Interviewer: The target is dihydroneopterin aldolase from Alphaproteobacteria: MNGITSYGNALCNLEDAQNYLRVRLLNVTVDCSVGIHPWEQFPERPNRLAVNVDMYCKGYADASGFEGGGIVDYDPIRSFILSWNKRPHTPYLETLAEALIVECFRDARVDAVCVSILKPGIFNETAGAGIEIFRKRS

The starting design is an 85-residue minibinder: SLYEEVDEVERKIQALFIWLQKVEGLIKDPKVSEEDQEMAKDVKANTKRDLNELFDLHDLLAPKIGRDKTPLAKEFRKQRAYVNQ

In silico complex, binder last:
Amino acid sequence: MNGITSYGNALCNLEDAQNYLRVRLLNVTVDCSVGIHPWEQFPERPNRLAVNVDMYCKGYADASGFEGGGIVDYDPIRSFILSWNKRPHTPYLETLAEALIVECFRDARVDAVCVSILKPGIFNETAGAGIEIFRKRS
Amino acid sequence: SLYEEVDEVERKIQALFIWLQKVEGLIKDPKVSEEDQEMAKDVKANTKRDLNELFDLHDLLAPKIGRDKTPLAKEFRKQRAYVNQ
């Protein structure tokens, strides 16, 4: 059973519901130099991010795939996330999430994206802290 | 393999000990805010816990492949003493 991460998605209500395909990458982990705290600046212990991506596509017809053929390929998105291990330090998770959203929208068939990024274990009292951005194609 | 597991444990100890020393520097640095210095004390405590778990794991695994008496293993014992004083 896939997790129900769509509870927070605002893609549809019953009156606006339409068929869609959701292409998912779940819990992609990458060591990344990110954060505003002084200890996060040191390279010996980068933050191990947990990244989730949902790409929503309304034009999926059925077993024939999309009009015009082909698939929405998650492999380039996976590779893009993994490349963050070589990025220079950036202070904000939002910067990474925005870049990932842009990357997802390079496929014109993607109508909306939901990206979440978690920094685990950053505080003693939490399992982690992070962000989630939902973006419709404008 | 067991050799790969011990290699990884050793790499983690080396990296984390350097990181601990840098975090300790933050706690003493007057250019770092008092709030960040206080938070860094928690980071230090968590790091010491993580290092002790790795030292324990090394003590368990390293003898099985003859790495418990290497110069690096001797250095880890000194580091463990430092961490726990």

Where do they meet?

Designer: Binder helices 1 and 2 lie against the target stretch from I36 to R45. It offers the rings of H37, P38, W39 and F42, then the charges of E44 and R45. Target P38 and W39 are helical, while the others sit in loops, as do nearby F123 and N124. All structures and effects here come from a prediction model, and real binding may differ.

Interviewer: The first step is D50E in binder helix 2, where the aspartate forms a salt bridge with target R45. What happens?

Designer: Predicted affinity is about the same. E50 keeps the salt bridge, which suggests the pairing tolerates an extra methylene. The parent sequence, meaning the best design so far, changes only when a step improves on it.

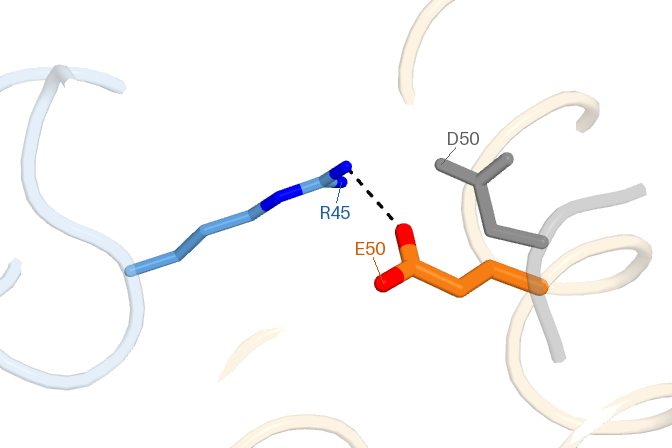
D50E beside target R45, with the old side chain gray, the new one orange and target residues blue. In every panel, a dashed line is a polar contact in that particular model; a bond that most other predictions lack is treated as absent in the text.

Interviewer: What about D36Y/A81K? D36 in helix 2 rests against target P38, while A81 in helix 3 has no consistent target contact.

Designer: The pair brings a large predicted loss. The binder can no longer be placed reliably, and this step alone cannot say which mutation is responsible.

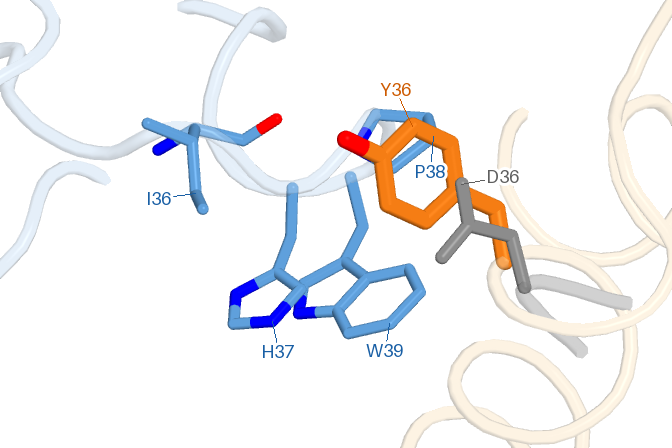
D36Y overlaid on the parent pose, with target I36, H37, P38 and W39.

Interviewer: And D36Y alone, replacing that same contact with target P38?

Designer: It also underperforms badly in silico, again without a dependable pose. The tyrosine is therefore enough to cause the loss in this parent sequence. Its ring may be hard to accommodate in the starting arrangement.

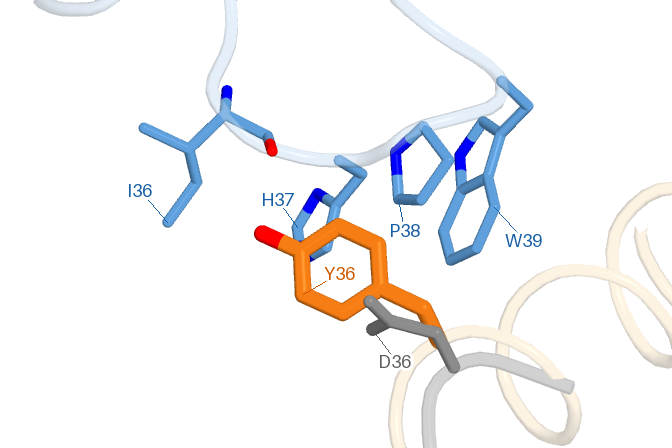
The single mutation D36Y on the parent pose, near target I36, H37, P38 and W39.

Interviewer: L16 in helix 1 lies against target R45. How does L16R fare?

Designer: Predicted affinity is far lower, and no clear binding mode emerges. A likely reason is that the mutation puts a positive charge beside the target's own arginine.

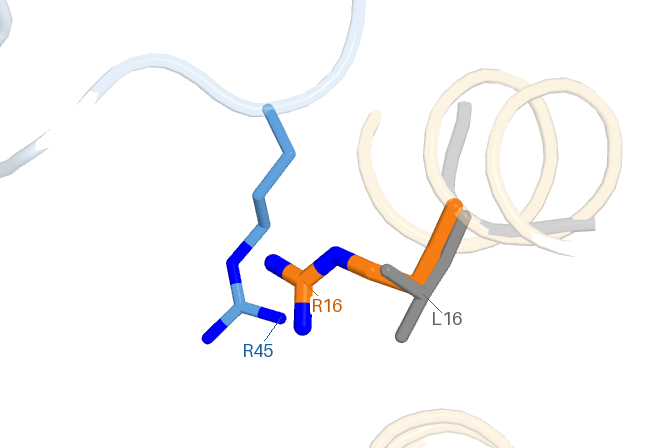
L16R next to target R45.

Interviewer: D50Y returns to the aspartate that pairs with target R45. What does it do?

Designer: It is expected to reduce affinity sharply, and the binder's placement becomes uncertain. Since glutamate is tolerated here, losing the negative charge probably matters, although the ring's bulk could contribute.

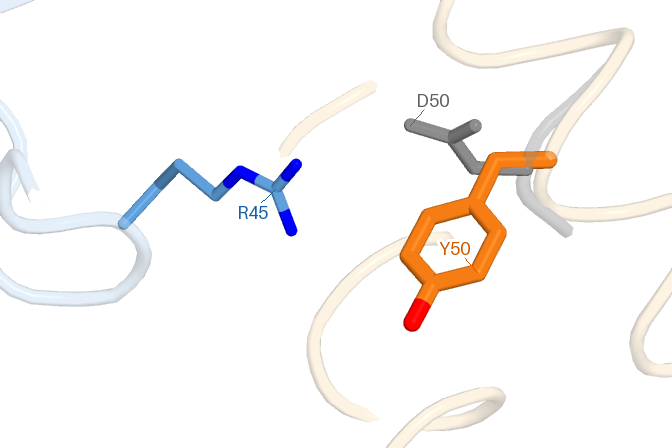
D50Y next to target R45.

Interviewer: S1G changes the binder's N-terminal loop residue, which has no lasting contact with the target. What follows?

Designer: There is essentially no predicted change. Glycine makes no lasting contact either, as suits a position outside the interface.

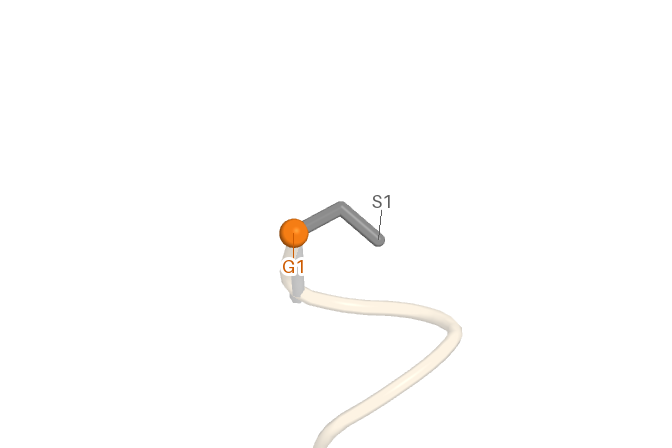
S1G, with no target residue near enough to draw.

Interviewer: W19 in helix 1 touches target W39, F42, E44 and R45. What comes of W19F?

Designer: It gives a predicted gain and joins the parent sequence. F19 still meets target W39, F42 and R45, but no longer E44. The smaller ring may settle more easily among the aromatic rings and the arginine, so touching more residues need not mean fitting better.

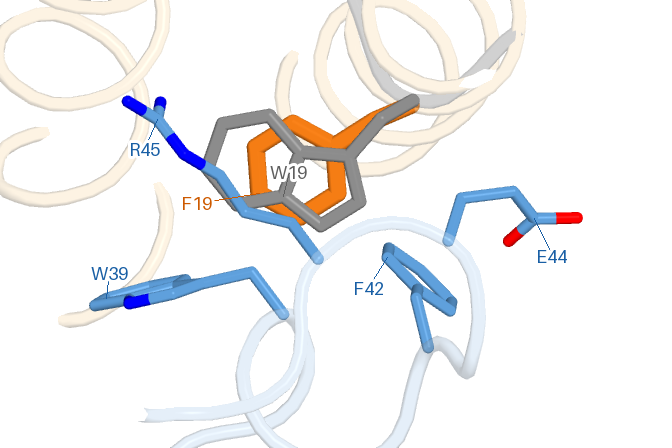
W19F among target W39, F42, E44 and R45.

Interviewer: Next is L60K/P71E, in helices 2 and 3. Neither original residue consistently touches the target.

Designer: The variant is level with the parent sequence in silico and is not kept. Neither new charge finds a stable partner on the target.

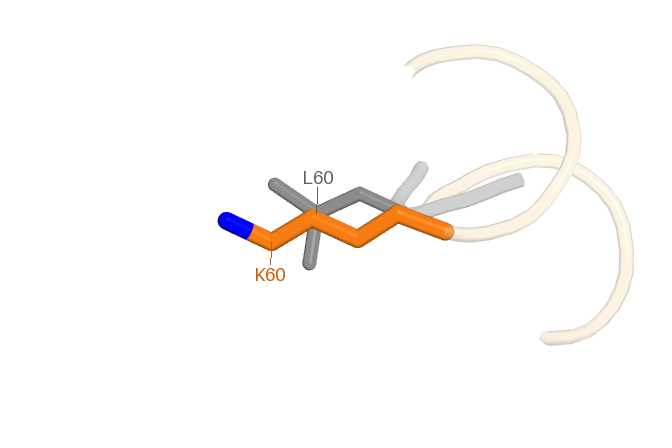
L60K, with no target residue close enough to show.

Interviewer: How about D36Y/L60E? D36 contacts target P38, and L60 lies outside the interface.

Designer: This pair outperforms the parent sequence in silico, and both mutations carry forward alongside F19. Y36 lies against target H37 as well as P38, and binder N46 regains the hydrogen bond to target N124 that it has in the starting design. E60 has no regular target contact.

The same tyrosine gives a large predicted loss in the starting design, so context matters. Perhaps F19 lets the binder sit in a way that accommodates it, but E60 could contribute too, and no variant separates these explanations.

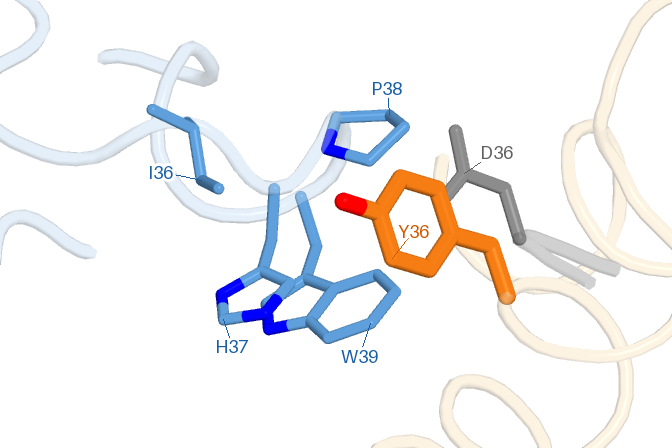
D36Y with target I36, H37, P38 and W39.

Interviewer: A15Q/V23E alters helix 1, where A15 touches target E44 and V23 only grazes target W39 and F42. What is the result?

Designer: Predicted affinity is lower. Q15 still meets target E44, which binder F19 now reaches too, while E23 just brushes target F42. A carboxylate beside an aromatic patch may be costly to strip of water, but neither mutation is tested alone.

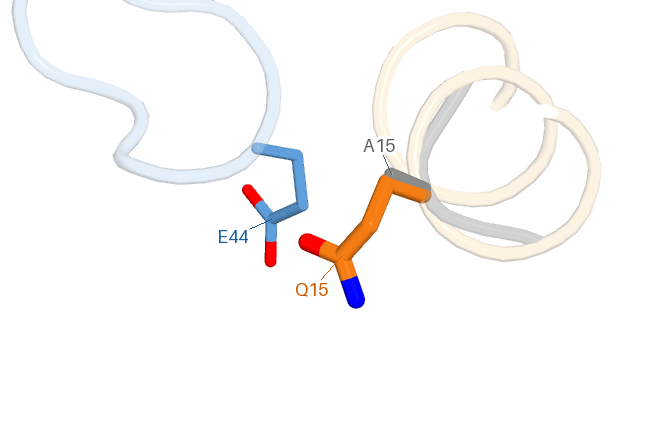
A15Q beside target E44.

Interviewer: Then L26R/Y36L. L26 in helix 1 nestles against target P38, W39 and F42, and Y36 covers target H37 and P38.

Designer: That is a large predicted loss. R26 retains only target P38, and L36 touches target P38 and W39 but not H37. Putting a charge into a nonpolar cluster is a plausible cause, though removing the tyrosine ring may share the blame.

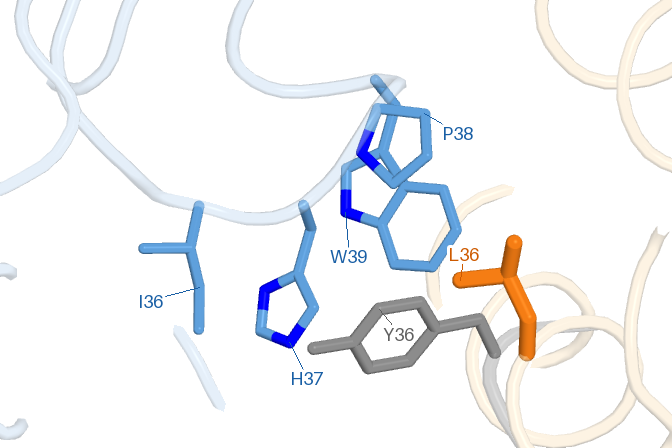
Y36L with target I36, H37, P38 and W39.

Interviewer: I18 in helix 1 leans on target E44. What does I18Y do?

Designer: It underperforms in silico. Y18 still touches target E44, while the hydrogen bond from binder N46 to target N124 disappears. The local contact does not explain the result, though the larger ring might shift the binder enough to affect helix 2.

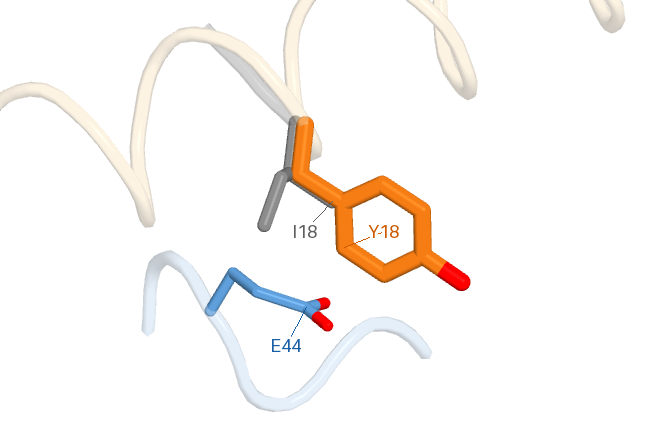
I18Y beside target E44.

Interviewer: And V43W, at a helix 2 valine that sits against target W39?

Designer: Predicted affinity falls steeply, with no trustworthy arrangement of the complex. Target W39 is already surrounded by binder side chains, so there is probably no room for another indole.

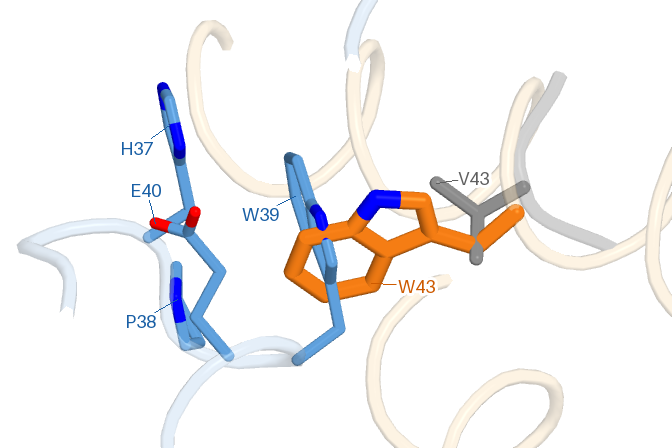
V43W overlaid on the parent pose, with target H37, P38, W39 and E40.

Interviewer: M39 in helix 2 now touches target H37, W39 and F123. How does M39F compare?

Designer: It is expected to reduce affinity greatly. F39 keeps target W39 and F123 but loses H37, and binder N46 loses its hydrogen bond to target N124. Flexible methionine can presumably thread between these rings in a way that rigid phenylalanine cannot.

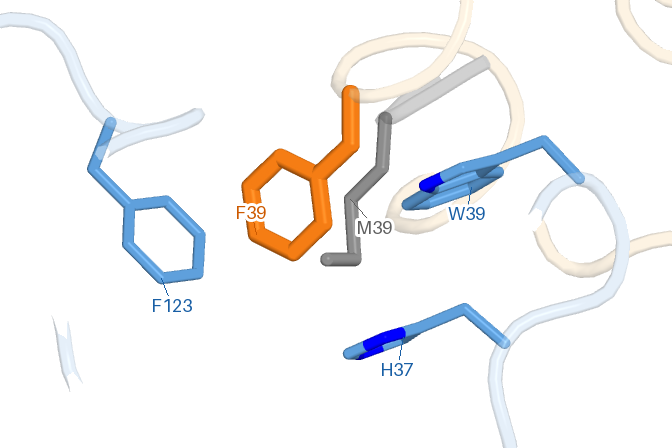
M39F among target H37, W39 and F123.

Interviewer: K22R/M39T changes that methionine along with K22 in helix 1, which lies along target F42 and E44 and forms a salt bridge with the latter. What happens?

Designer: The result is a predicted loss. R22 preserves the lysine's contacts, but T39 reaches only target W39. Elsewhere, binder D42 meets target F123, binder V43 meets target I122, and binder N46 trades its hydrogen bond with target N124 for one to the backbone of I122. Threonine may be too short to fill methionine's space, although the arginine cannot be cleared.

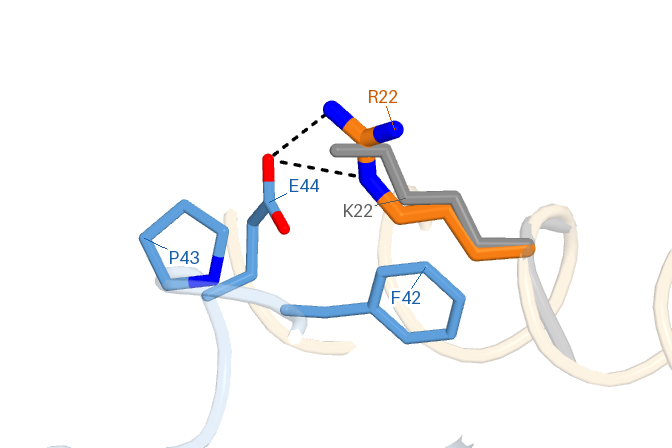
K22R with target F42, P43 and E44.

Interviewer: What about L26A, at the leucine contacting target P38, W39 and F42?

Designer: It underperforms by a wide margin in silico, and the binder has no well-defined position. Alanine probably leaves that nonpolar patch uncovered. Together with the variant containing R26, this suggests the position needs both bulk and hydrophobicity.

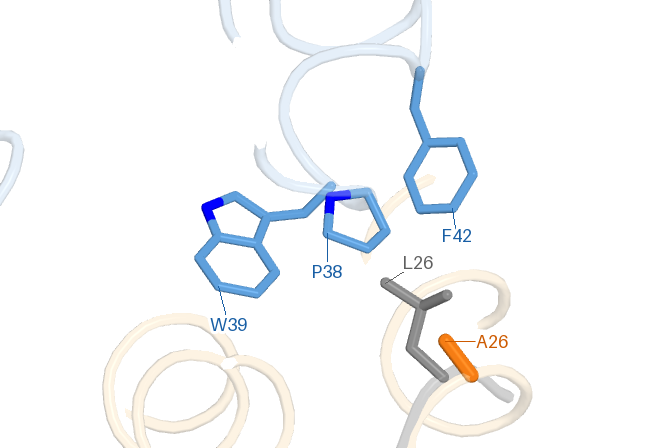
L26A overlaid on the parent pose, with target P38, W39 and F42.

Interviewer: K22A/A40G changes the lysine on target F42 and E44, plus a helix 2 alanine against target W39. How does it fare?

Designer: Predicted affinity drops. A22 touches target F42 but has no salt bridge, and G40 scarcely reaches target W39. The missing charge pair, the missing methyl group and glycine's tendency to loosen helices could each contribute.

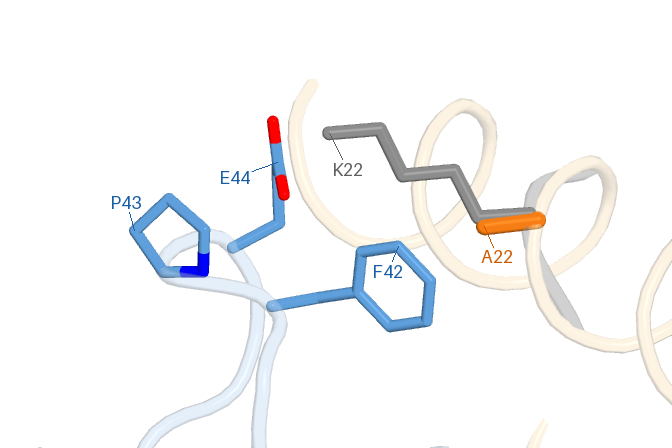
K22A with target F42, P43 and E44.

Interviewer: And L16Q/K22R, where L16 rests on target R45 and K22 meets target F42 and E44?

Designer: The pair is expected to reduce affinity. Q16 stays against target R45 and adds a hydrogen bond to it, while R22 keeps the lysine's contacts and salt bridge, so the contacts offer no clear explanation. An exposed hydrogen bond may be worth less than leucine's nonpolar surface. However, both variants containing K22R show predicted losses, so arginine may carry its own cost.

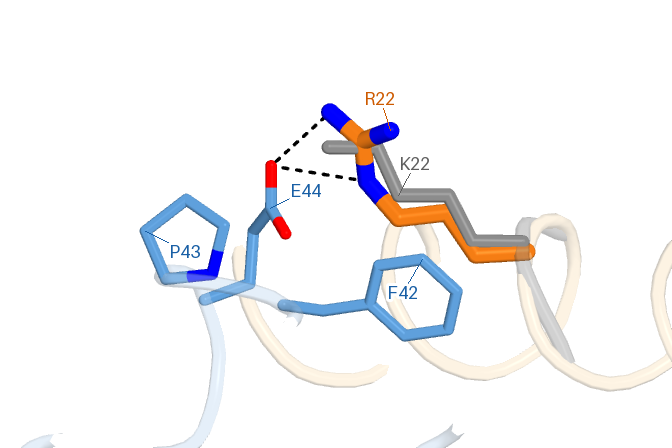
K22R alongside target F42, P43 and E44.

Interviewer: Which design comes out best overall?

Designer: The one carrying W19F/D36Y/L60E. It far outperforms the starting design in silico, and its interface is predicted with confidence.

Its sequence is: SLYEEVDEVERKIQALFIFLQKVEGLIKDPKVSEEYQEMAKDVKANTKRDLNELFDLHDELAPKIGRDKTPLAKEFRKQRAYVNQ

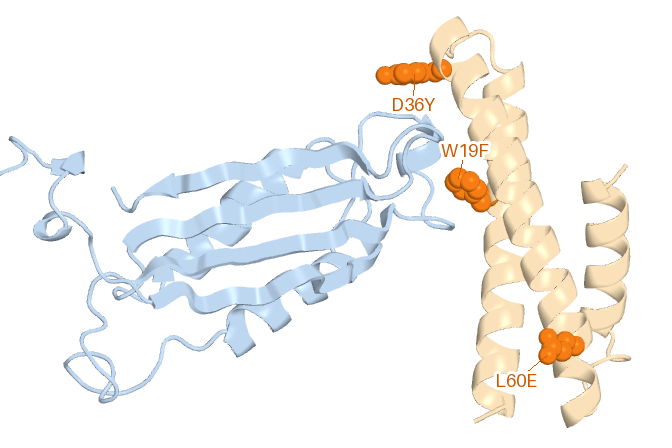
The whole final complex, with the target pale blue, the binder pale orange and side chains that differ from the start as orange spheres.

Interviewer: So what does this target want from a binder?

Designer: The predictions favor a closely fitted nonpolar cradle around target W39 and its neighbors. On the binder, that means phenylalanine over tryptophan at 19, leucine at 26, flexible methionine at 39 and compact valine at 43, with A40 completing the surface. Tyrosine at 36 extends it over target H37 and P38, but is favored only in the company of F19 and E60.

Around that core, they favor complementary charges: an acid at binder position 50, either aspartate or glutamate, for target R45, and probably lysine at 22 for target E44. Binder L16 and I18 supply nonpolar surface against those same charged side chains. In the best design, binder N46 also hydrogen bonds to target N124, and binder T47 to target R45, though neither position is mutated.

The binder changes to avoid are a positive charge at 16, a shortened side chain at 26, and the aromatic replacements tried at 18, 39, 43 and 50. Charges at 23 or 26, beside the target's aromatic patch, also look unfavorable, though that evidence comes only from paired mutations.